Researcher: The target is a thioesterase, and the binder is a nanobody. Residues are numbered sequentially along each chain as shown.

Target sequence: MSPRKSTTQAKLAEAPVANEATGTADATSKGGSDAALFVATLDVRWRDLDAFNHVNNANYLTYLEEARLQWLKGVREWFSETAMPVLAASTLNYRQSIAWPASLHIELRRERLGNSSITLAHRIVDADDTSRLYCDGHVVLVWMNPITGKPVSLPEAIRVAANEHKSD

Starting nanobody: QVQLVQSGGGLVQAGGSLRLSCAASVRWSSILDEGWYRQAPGKQRELVADIFKTGSTMYADSGKGRFTISRDNAKNTVYLQMNRLKPEDTAVYYCHAIRLRGMFTFAWGQGTQVTVSS

Predicted starting complex, target first:
């Protein structure tokens, strides 16, 4: 398949895509931690639905944005006046449609740490049946100095948080 | 420029309750969340409670079960109801809003003192 534009705009009015395609790729793409860094919980809202009674594809981005913000808000000193996160890249694979009502678990895993960046792998699963995968992919966050417009080193708190396991 | 104006706070005995309010001067269409932080003397500022644009809420462990955040969109106001207050809740409380306009930007309220006497 060509390097599709990671389009998030494809609407699936038909049957959901099968979600078993990630088996071998999962083994090779797990270069970082296997344990989830963070799991956000979110309930689907009635207003999130499109005319086909499914969550609008654009709202998957909203759910992922909220999950990242929930994680960041738990990290003391995740930003400063000279170091602010920016979303640099996003890749989404729509696996199954989400209908209302649903409760979601949004799993974040550290895939890669760079000097200025973190790559987070994400999965949206059903909170009541975690084998039901709705969406997977990854995002790249870059810390930028908003005054200079240039990347800066990751805050130490982010490096520490990105290497923690959820234990207590 | 958006301003957050706080009200409420003050002195209360342990076990008492206070409600903090945070009103926005105008409503930002791209606000992602609104919430409360606090800073006790000699300590770093910490998150207390947050409400996201989706309606989801988040609470720090120190106030979980005692504090409730809510939002009145018609009044552009966020409330923090604090019950069963303890002396360790004594701090300056700041409301906070985050919006995304290409990059994260934020606004802080002016701060209000909460003092819980034993």
């Amino acid at each position: 398949m060509s390097p599709r534009k990671s389009t998030t705009q494809a609407k699936l009015a038909e049957a959901p895509v099968a979600n078993e395609a990630t088996g071998t790729a999962d083994a090779t793409s797990k270069g970082g931690s296997d344990a989830a860094l963070f799991v956000a919980t979110l309930d689907v809202r009635w207003r999130d639905l499109d005319a086909f009674n499914h969550v609008n594809n654009a709202n998957y981005l909203t759910y992922l944005e909220e999950a990242r913000l929930q994680w960041l808000k738990g990290v003391r000193e995740w930003f400063s006046e000279t170091a602010m996160p920016v979303l640099a890249a996003s890749t989404l694979n729509y696996r199954q449609s989400i209908a209302w009502p649903a409760s979601l678990h949004i799993e974040l895993r550290r895939e890669r740490l760079g000097n200025s960046s973190i790559t987070l792998a994400h999965r949206i699963v059903d909170a009541d049946d975690t084998s039901r995968l709705y969406c997977d992919g990854h995002v790249v966050l870059v810390w930028m100095n908003p005054i200079t417009g240039k990347p800066v080193s990751l805050p130490e708190a982010i490096r520490v948080a990105a290497n923690e396991h959820k234990s207590d | 420029q958006v301003q957050l104006v706080q009200s409420g706070g003050g002195l209360v005995q342990a076990g008492g309750s206070l409600r903090l309010s945070c009103a926005a001067s105008v409503r930002w269409s791209s606000i992602l969340d609104e919430g409360w932080y606090r800073q006790a003397p000699g300590k770093q500022r910490e998150l207390v409670a947050d409400i996201f644009k989706t309606g989801s809420t988040m609470y720090a462990d120190s106030g979980k079960g005692r504090f409730t955040i809510s939002r009145d969109n018609a009044k552009n106001t966020v409330y923090l109801q604090m019950n069963r207050l303890k002396p360790e809740d004594t701090a300056v409380y700041y409301c906070h809003a985050i919006r995304l306009r290409g990059m994260f930007t934020f606004a802080w309220g002016q701060g209000t003192q909460v003092t819980v006497s034993s």

Structures and outcomes alike are computed by a prediction model; no experiment has tested them.

Researcher: Take the starting design as the baseline. The first variant carries three swaps: glutamine in place of Thr54 in CDR2, and proline in place of Met103 and methionine in place of Phe106, both in CDR3. How does it fare?

Modeller: It is a better predicted binder, and it becomes the baseline. Thr54 bonds to and rests against the target's Glu66. Gln54 also reaches Leu42 and Tyr63, hydrogen-bonds to Asp48, and bonds to Glu66 through its backbone. Met106 keeps Phe79 and Met84 and adds Trp78. Pro103 gives up Met103's contacts with Met84, Val86 and Pro146, while the binder's Tyr37 and Ser56 lose hydrogen bonds to Lys73 and Glu66. The longer side chain at 54 probably helps, but three swaps came together, so their shares are unknown.

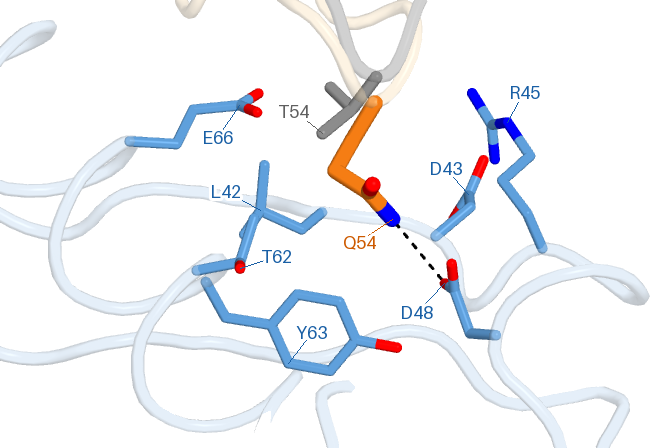
Glutamine in place of Thr54, with the old side chain in gray, the new one in orange, and target residues including Leu42, Asp48, Tyr63 and Glu66 in blue. In every panel, a dashed line is a polar contact in that particular model; only those that persist from model to model count as bonds in the text.

Researcher: Next, glycine in place of Phe52 in CDR2, together with phenylalanine in place of Leu100 in CDR3?

Modeller: This pair is computed to be strongly unfavorable, so the baseline stays. Phe52 lies against the target's Glu66, Leu69 and Gln70, whereas Leu100 only grazes Glu65. The model finds no placement it trusts for the variant, so there are no new contacts to read. Glycine has no side chain to replace the aromatic ring, which may be the main problem, though the swap at 100 could contribute.

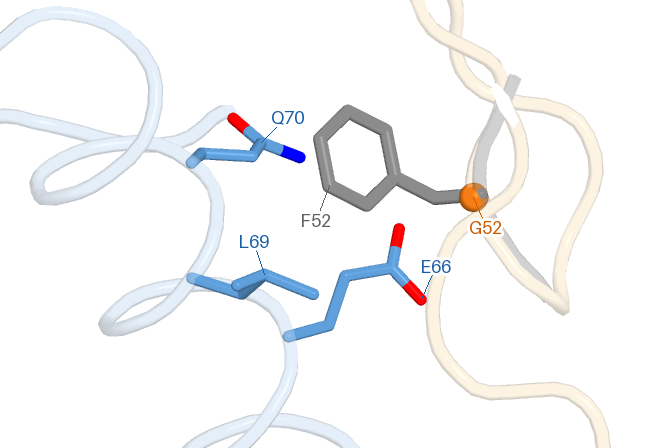
Glycine in place of Phe52, laid onto the earlier design's pose, with target residues Glu66, Leu69 and Gln70.

Researcher: What about two neighbors in CDR3, glutamate in place of Pro103 and tyrosine in place of Phe104?

Modeller: The prediction is essentially level with the baseline, and the variant is not carried forward. Neither Pro103 nor Glu103 holds a lasting contact with the target. Phe104 rests on the target's Pro85; Tyr104 touches Pro85 and Arg68 only lightly. With so little contact at either position, a small effect seems reasonable.

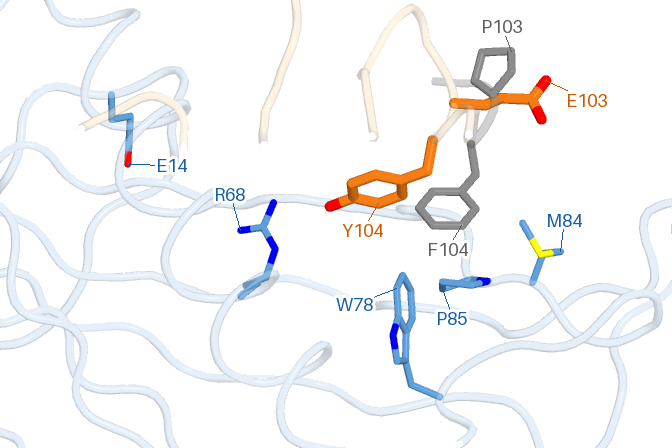
Tyrosine in place of Phe104 and glutamate in place of Pro103, with target residues including Arg68, Trp78, Met84 and Pro85.

Researcher: Now a charge reversal in CDR2: glutamate in place of Lys53?

Modeller: It is a poorer predicted binder, and the baseline holds. Lys53 lies against the target's Thr62. Glu53 instead forms a salt bridge with Arg47, but the binder's Gln54 loses its hydrogen bond to Asp48. The new salt bridge may not repay what is lost, although the contacts alone don't settle why.

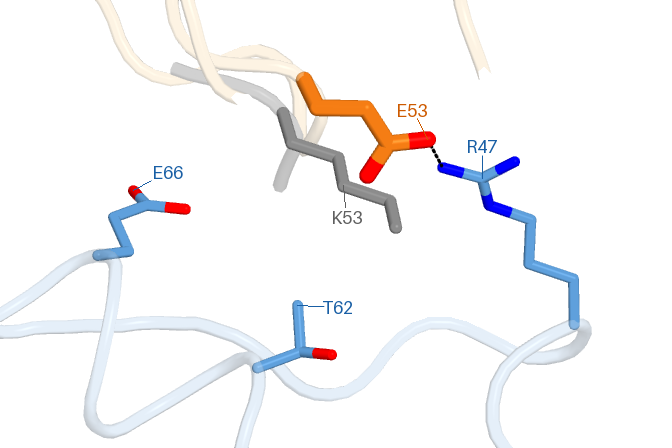
Glutamate in place of Lys53, with target residues Arg47, Thr62 and Glu66.

Researcher: And arginine in place of Gly102 in CDR3?

Modeller: That is a predicted loss, and the swap is dropped. Gly102 has only a marginal contact with the target's Val86, and Arg102 has no steady contact at all. Arginine is much larger and charged, which may disturb this stretch of the loop, but the contacts don't show it.

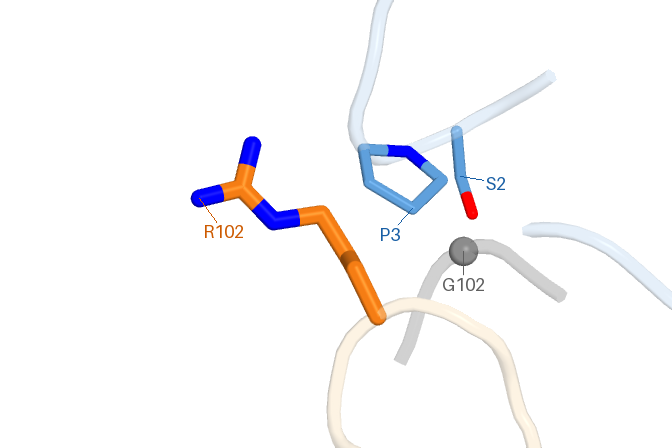
Arginine in place of Gly102, with the old binder laid onto the new pose and target residues Ser2 and Pro3.

Researcher: Two more swaps together: aspartate in place of Ser56 in CDR2 and valine in place of Gly102 in CDR3?

Modeller: The variant is expected to be a much weaker binder, so the baseline is unchanged. Ser56 hydrogen-bonds through its side chain to the backbone of the target's Thr41, while Gly102 barely meets Val86. No reliable placement emerges for the variant. A negative charge at 56 might be repelled by nearby Glu66, but the pair can't be separated.

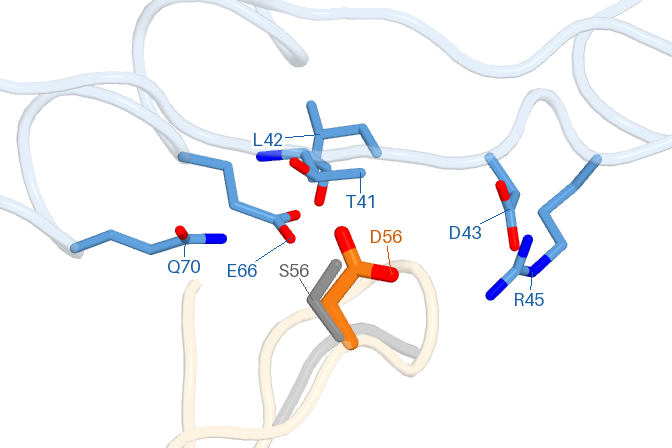
Aspartate in place of Ser56, laid onto the earlier design's pose, with target residues including Thr41, Asp43, Glu66 and Gln70.

Researcher: Suppose glutamate in place of Lys53 returns, this time with tryptophan in place of Phe104?

Modeller: This variant is a better predicted binder and becomes the baseline. Phe104 touches only the target's Pro85. Trp104 keeps that contact, adds Glu65, Leu69, Leu72 and Trp78, and hydrogen-bonds to Glu65. Glu53 forms salt bridges with Arg45 and Arg47, though it sits close to the like-charged Glu66. The binder's Gln54 loses its bond to Asp48, and Ile98 its contact with Leu69. Since the glutamate swap alone was unfavorable, tryptophan's larger aromatic surface is the likelier source of the gain, but it has not been tried without Glu53.

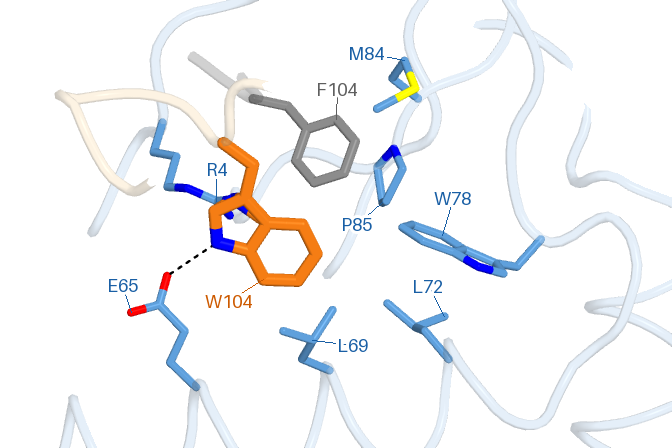
Tryptophan in place of Phe104, with target residues including Glu65, Leu69, Leu72, Trp78 and Pro85.

Researcher: Then what does tyrosine in place of Trp104 do on this new baseline?

Modeller: It brings a large predicted loss, and Trp104 stays. Tyr104 still lies against the target's Trp78 and Pro85, but the contacts with Glu65, Leu69 and Leu72 vanish, along with the hydrogen bond to Glu65. A new bond from the binder's Ser56 to Glu66 doesn't make up for it. Here the swap stands alone, so the loss can be tied to position 104, probably because tyrosine's smaller ring system covers less.

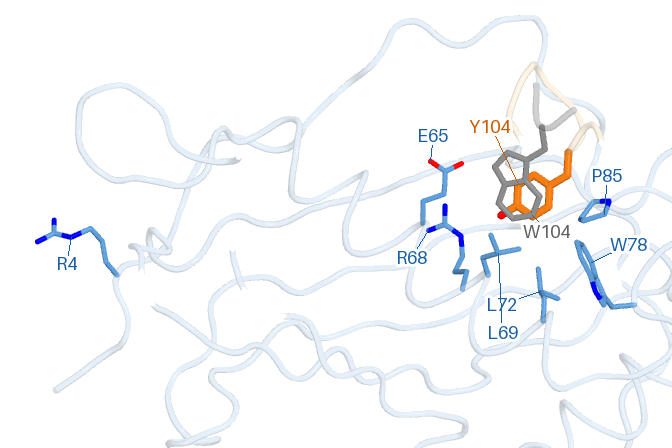
Tyrosine in place of Trp104, with target residues including Glu65, Leu69, Leu72, Trp78 and Pro85.

Researcher: How about lysine in place of His96, at the start of CDR3?

Modeller: It is computed to be highly unfavorable, and the baseline stands. His96 hydrogen-bonds to the target's Lys73. For the lysine variant, the model commits to no clear placement. Two positively charged lysines would be expected to repel each other here.

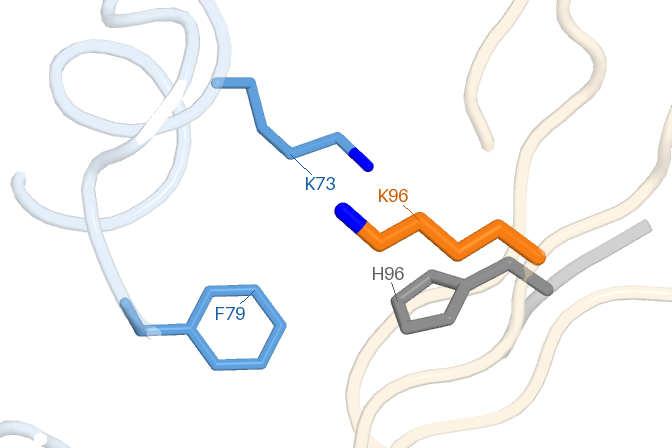
Lysine in place of His96, with target residues Lys73 and Phe79.

Researcher: Phenylalanine in place of Asp50 in CDR2, with valine in place of Thr105 in CDR3?

Modeller: This is a far poorer predicted binder, and neither swap is kept. Asp50 rests against the target's Lys73 and forms a salt bridge with it; Thr105 makes no steady contact. The variant has no dependable pose. Phenylalanine can't supply the negative charge that pairs with Lys73, a likely reason for the loss, though valine was changed in at the same time.

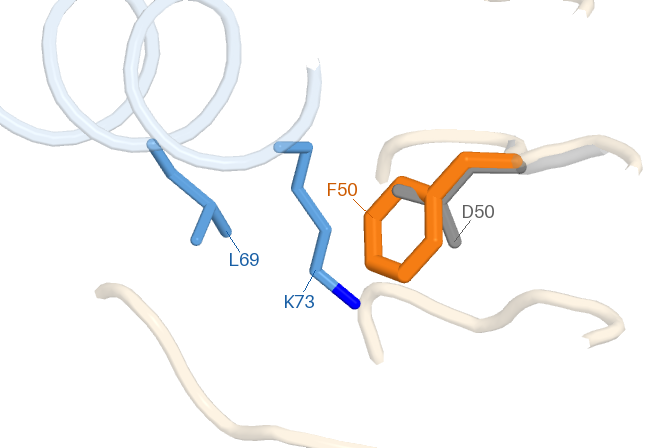
Phenylalanine in place of Asp50, laid onto the earlier design's pose, with target residues Leu69 and Lys73.

Researcher: Next, aspartate in place of Glu53 in CDR2 and aspartate in place of Gly102 in CDR3?

Modeller: The pair is a predicted loss, and the baseline remains. Asp53 keeps the salt bridges with the target's Arg45 and Arg47, and the crowding against Glu66 is no longer seen. Position 102 has no lasting contact before or after, while the binder's Ile98 gains Leu69. Nothing in these contacts accounts for the poorer result, and the two swaps can't be told apart.

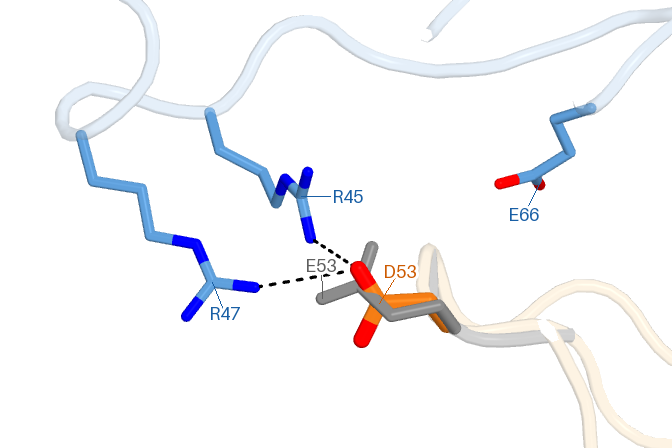
Aspartate in place of Glu53, with target residues Arg45, Arg47 and Glu66.

Researcher: What if leucine goes in place of Gln54 in CDR2?

Modeller: It is expected to be a stronger binder, and it becomes the baseline. Gln54 lies against the target's Leu42 and hydrogen-bonds through its side chain to the backbone of Asp43. Leu54 gives up that bond but touches Leu42, Arg45, Thr62, Tyr63 and Glu66, and the backbone bond to Glu66 survives. The binder's Ser56 gains a hydrogen bond to Gln70, while Glu53 loses its salt bridge with Arg45. A nonpolar side chain seems to suit this spot better than a polar one.

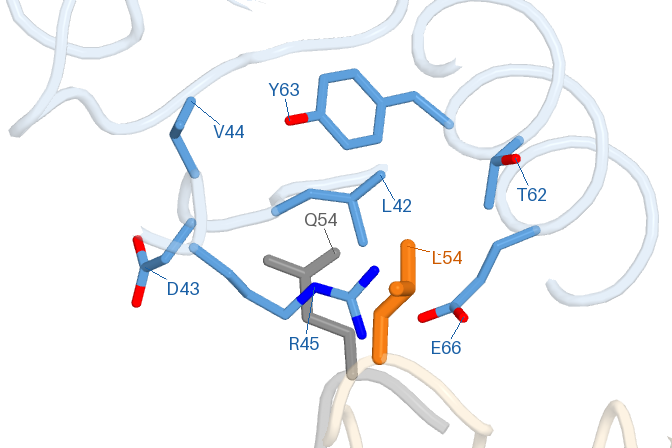
Leucine in place of Gln54, with target residues including Leu42, Arg45, Thr62, Tyr63 and Glu66.

Researcher: Methionine in place of Leu54, then, along with arginine in place of Met106 in CDR3?

Modeller: A large predicted loss, so both swaps are left behind. Met54 keeps every contact of Leu54 except Leu42. Arg106 keeps only the target's Phe79, whereas Met106 also meets Trp78 and Met84. The binder's Trp104 loses its contact with Glu65 and its bond to it. Charged arginine looks poorly matched to the largely nonpolar surface facing 106, but the methionine swap may share the blame.

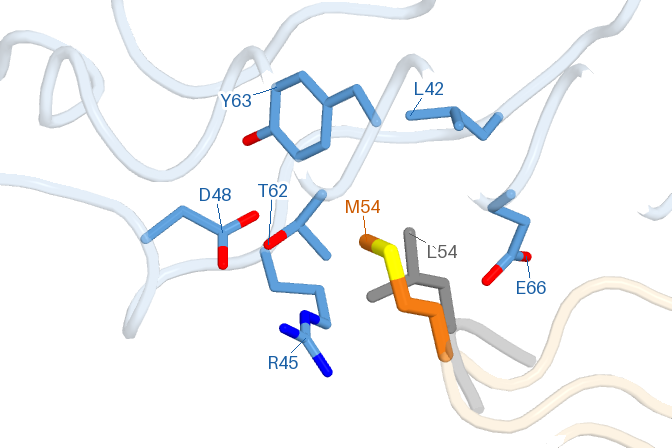
Methionine in place of Leu54, with target residues including Leu42, Arg45, Thr62, Tyr63 and Glu66.

Researcher: And a single swap in CDR2, tyrosine in place of Phe52?

Modeller: It is a much poorer predicted binder, and Phe52 is retained. Phe52 rests against the target's Glu66, Leu69, Gln70 and Lys73. With tyrosine, the model gives no pose worth reading. The two side chains differ only by a hydroxyl group, so the added polarity or bulk is probably unwelcome.

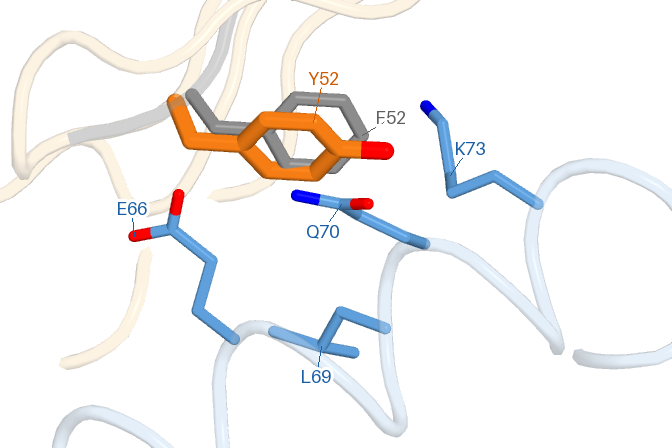
Tyrosine in place of Phe52, with target residues Glu66, Leu69, Gln70 and Lys73.

Researcher: Does the same tyrosine behave differently with threonine in place of Asp33 in CDR1?

Modeller: No, this variant is also computed to be strongly unfavorable, and the baseline is untouched. The binder shifts on the target. Tyr52 still meets Glu66, Leu69 and Gln70 but not Lys73. Thr33 touches Lys73, yet the salt bridge Asp33 made with it is gone, as is the contact with Leu69. The binder's Leu32, Ser56 and Ile98 pick up contacts with Leu69, Glu66 and Lys73, without rescuing the prediction. Losing a negative charge beside Lys73 probably adds to the trouble at 52.

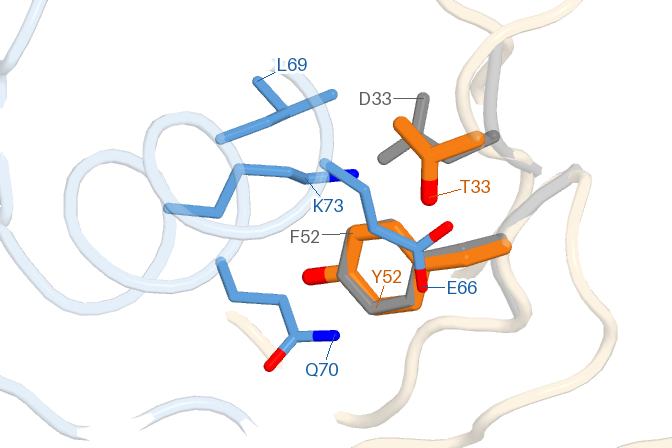
Tyrosine in place of Phe52 and threonine in place of Asp33, with the old binder laid onto the new pose and target residues Glu66, Leu69, Gln70 and Lys73.

Researcher: Three swaps now: serine in place of Asp50 and tyrosine in place of Ser56 in CDR2, and isoleucine in place of Leu100 in CDR3?

Modeller: The variant is expected to be a far weaker binder, and none of the three is kept. Again the binder shifts. Ser50 only hydrogen-bonds to the target's Lys73, where Asp50 forms a salt bridge. Tyr56 lies against Gln70 instead of bonding to it, and Ile100 gains contact with Glu65. The binder's Tyr37 and Arg101 also gain polar contacts, with Lys73 and Glu65, but His96 loses its bond to Lys73 and Trp104 loses Glu65 entirely. Replacing a charged partner of Lys73 with a neutral one may matter most, though the trio can't be split.

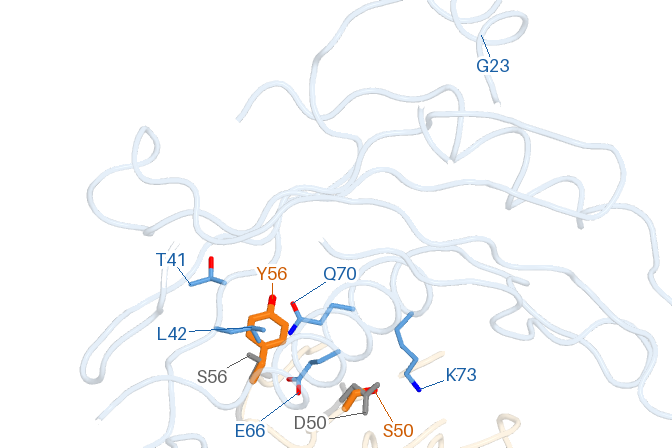
Tyrosine in place of Ser56 and serine in place of Asp50, with target residues including Thr41, Glu66, Gln70 and Lys73.

Researcher: Asparagine in place of both Asp33 in CDR1 and Leu54 in CDR2?

Modeller: That is another large predicted loss, and the baseline stays. Asp33 makes a salt bridge with the target's Lys73 and touches Leu69; Leu54 covers the patch from Leu42 to Glu66. The variant yields no trustworthy placement. Asparagine is neutral at 33 and polar at 54, so either swap could plausibly hurt.

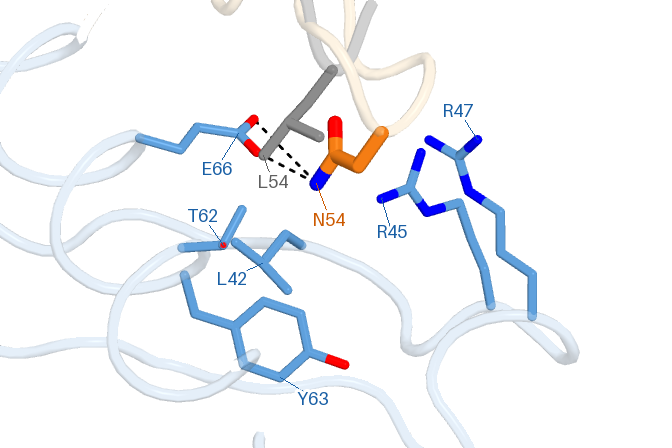
Asparagine in place of Leu54, with target residues including Leu42, Arg45, Thr62, Tyr63 and Glu66.

Researcher: Which design finishes as the overall best?

Modeller: The one with leucine at 54, which also carries Glu53, Pro103, Trp104 and Met106. It is a far better predicted binder than the starting design.

Final nanobody: QVQLVQSGGGLVQAGGSLRLSCAASVRWSSILDEGWYRQAPGKQRELVADIFELGSTMYADSGKGRFTISRDNAKNTVYLQMNRLKPEDTAVYYCHAIRLRGPWTMAWGQGTQVTVSS

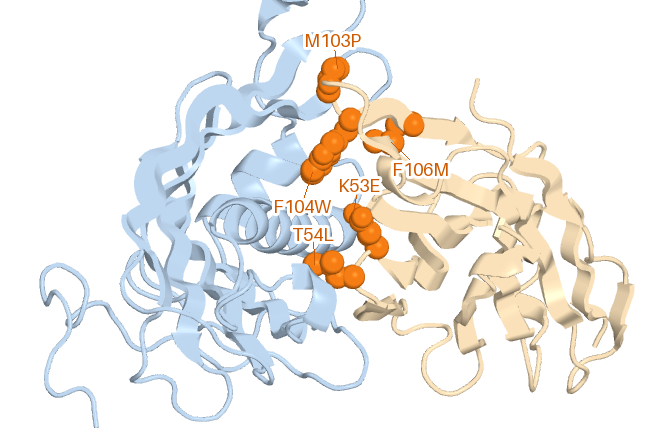
The whole final complex, with the target in pale blue, the nanobody in pale orange, and the side chains that differ from the start as orange spheres.

Researcher: So what does this target want from a binder?

Modeller: The predictions favor a broad aromatic at 104: tryptophan spans Glu65, Leu69, Leu72, Trp78 and Pro85, and cutting it back to tyrosine costs a great deal. They favor a nonpolar side chain at 54, where leucine improves on glutamine, and phenylalanine at 52, where even tyrosine fails. Lys73 appears to want negative or neutral partners: aspartates at 33 and 50, and histidine at 96. Lysine at 96 is strongly disfavored, while the case for each aspartate is less certain because its replacements always came with other swaps. Methionine at 106 suits the surface of Trp78, Phe79 and Met84, with arginine there looking doubtful on the same grounds. Ser56 is best left small and polar, again on evidence from combined swaps only. Glycine at 102 is also safest kept, since arginine there is unfavorable even alone. Glu53 is a less settled choice: it was unfavorable by itself and was kept only alongside Trp104.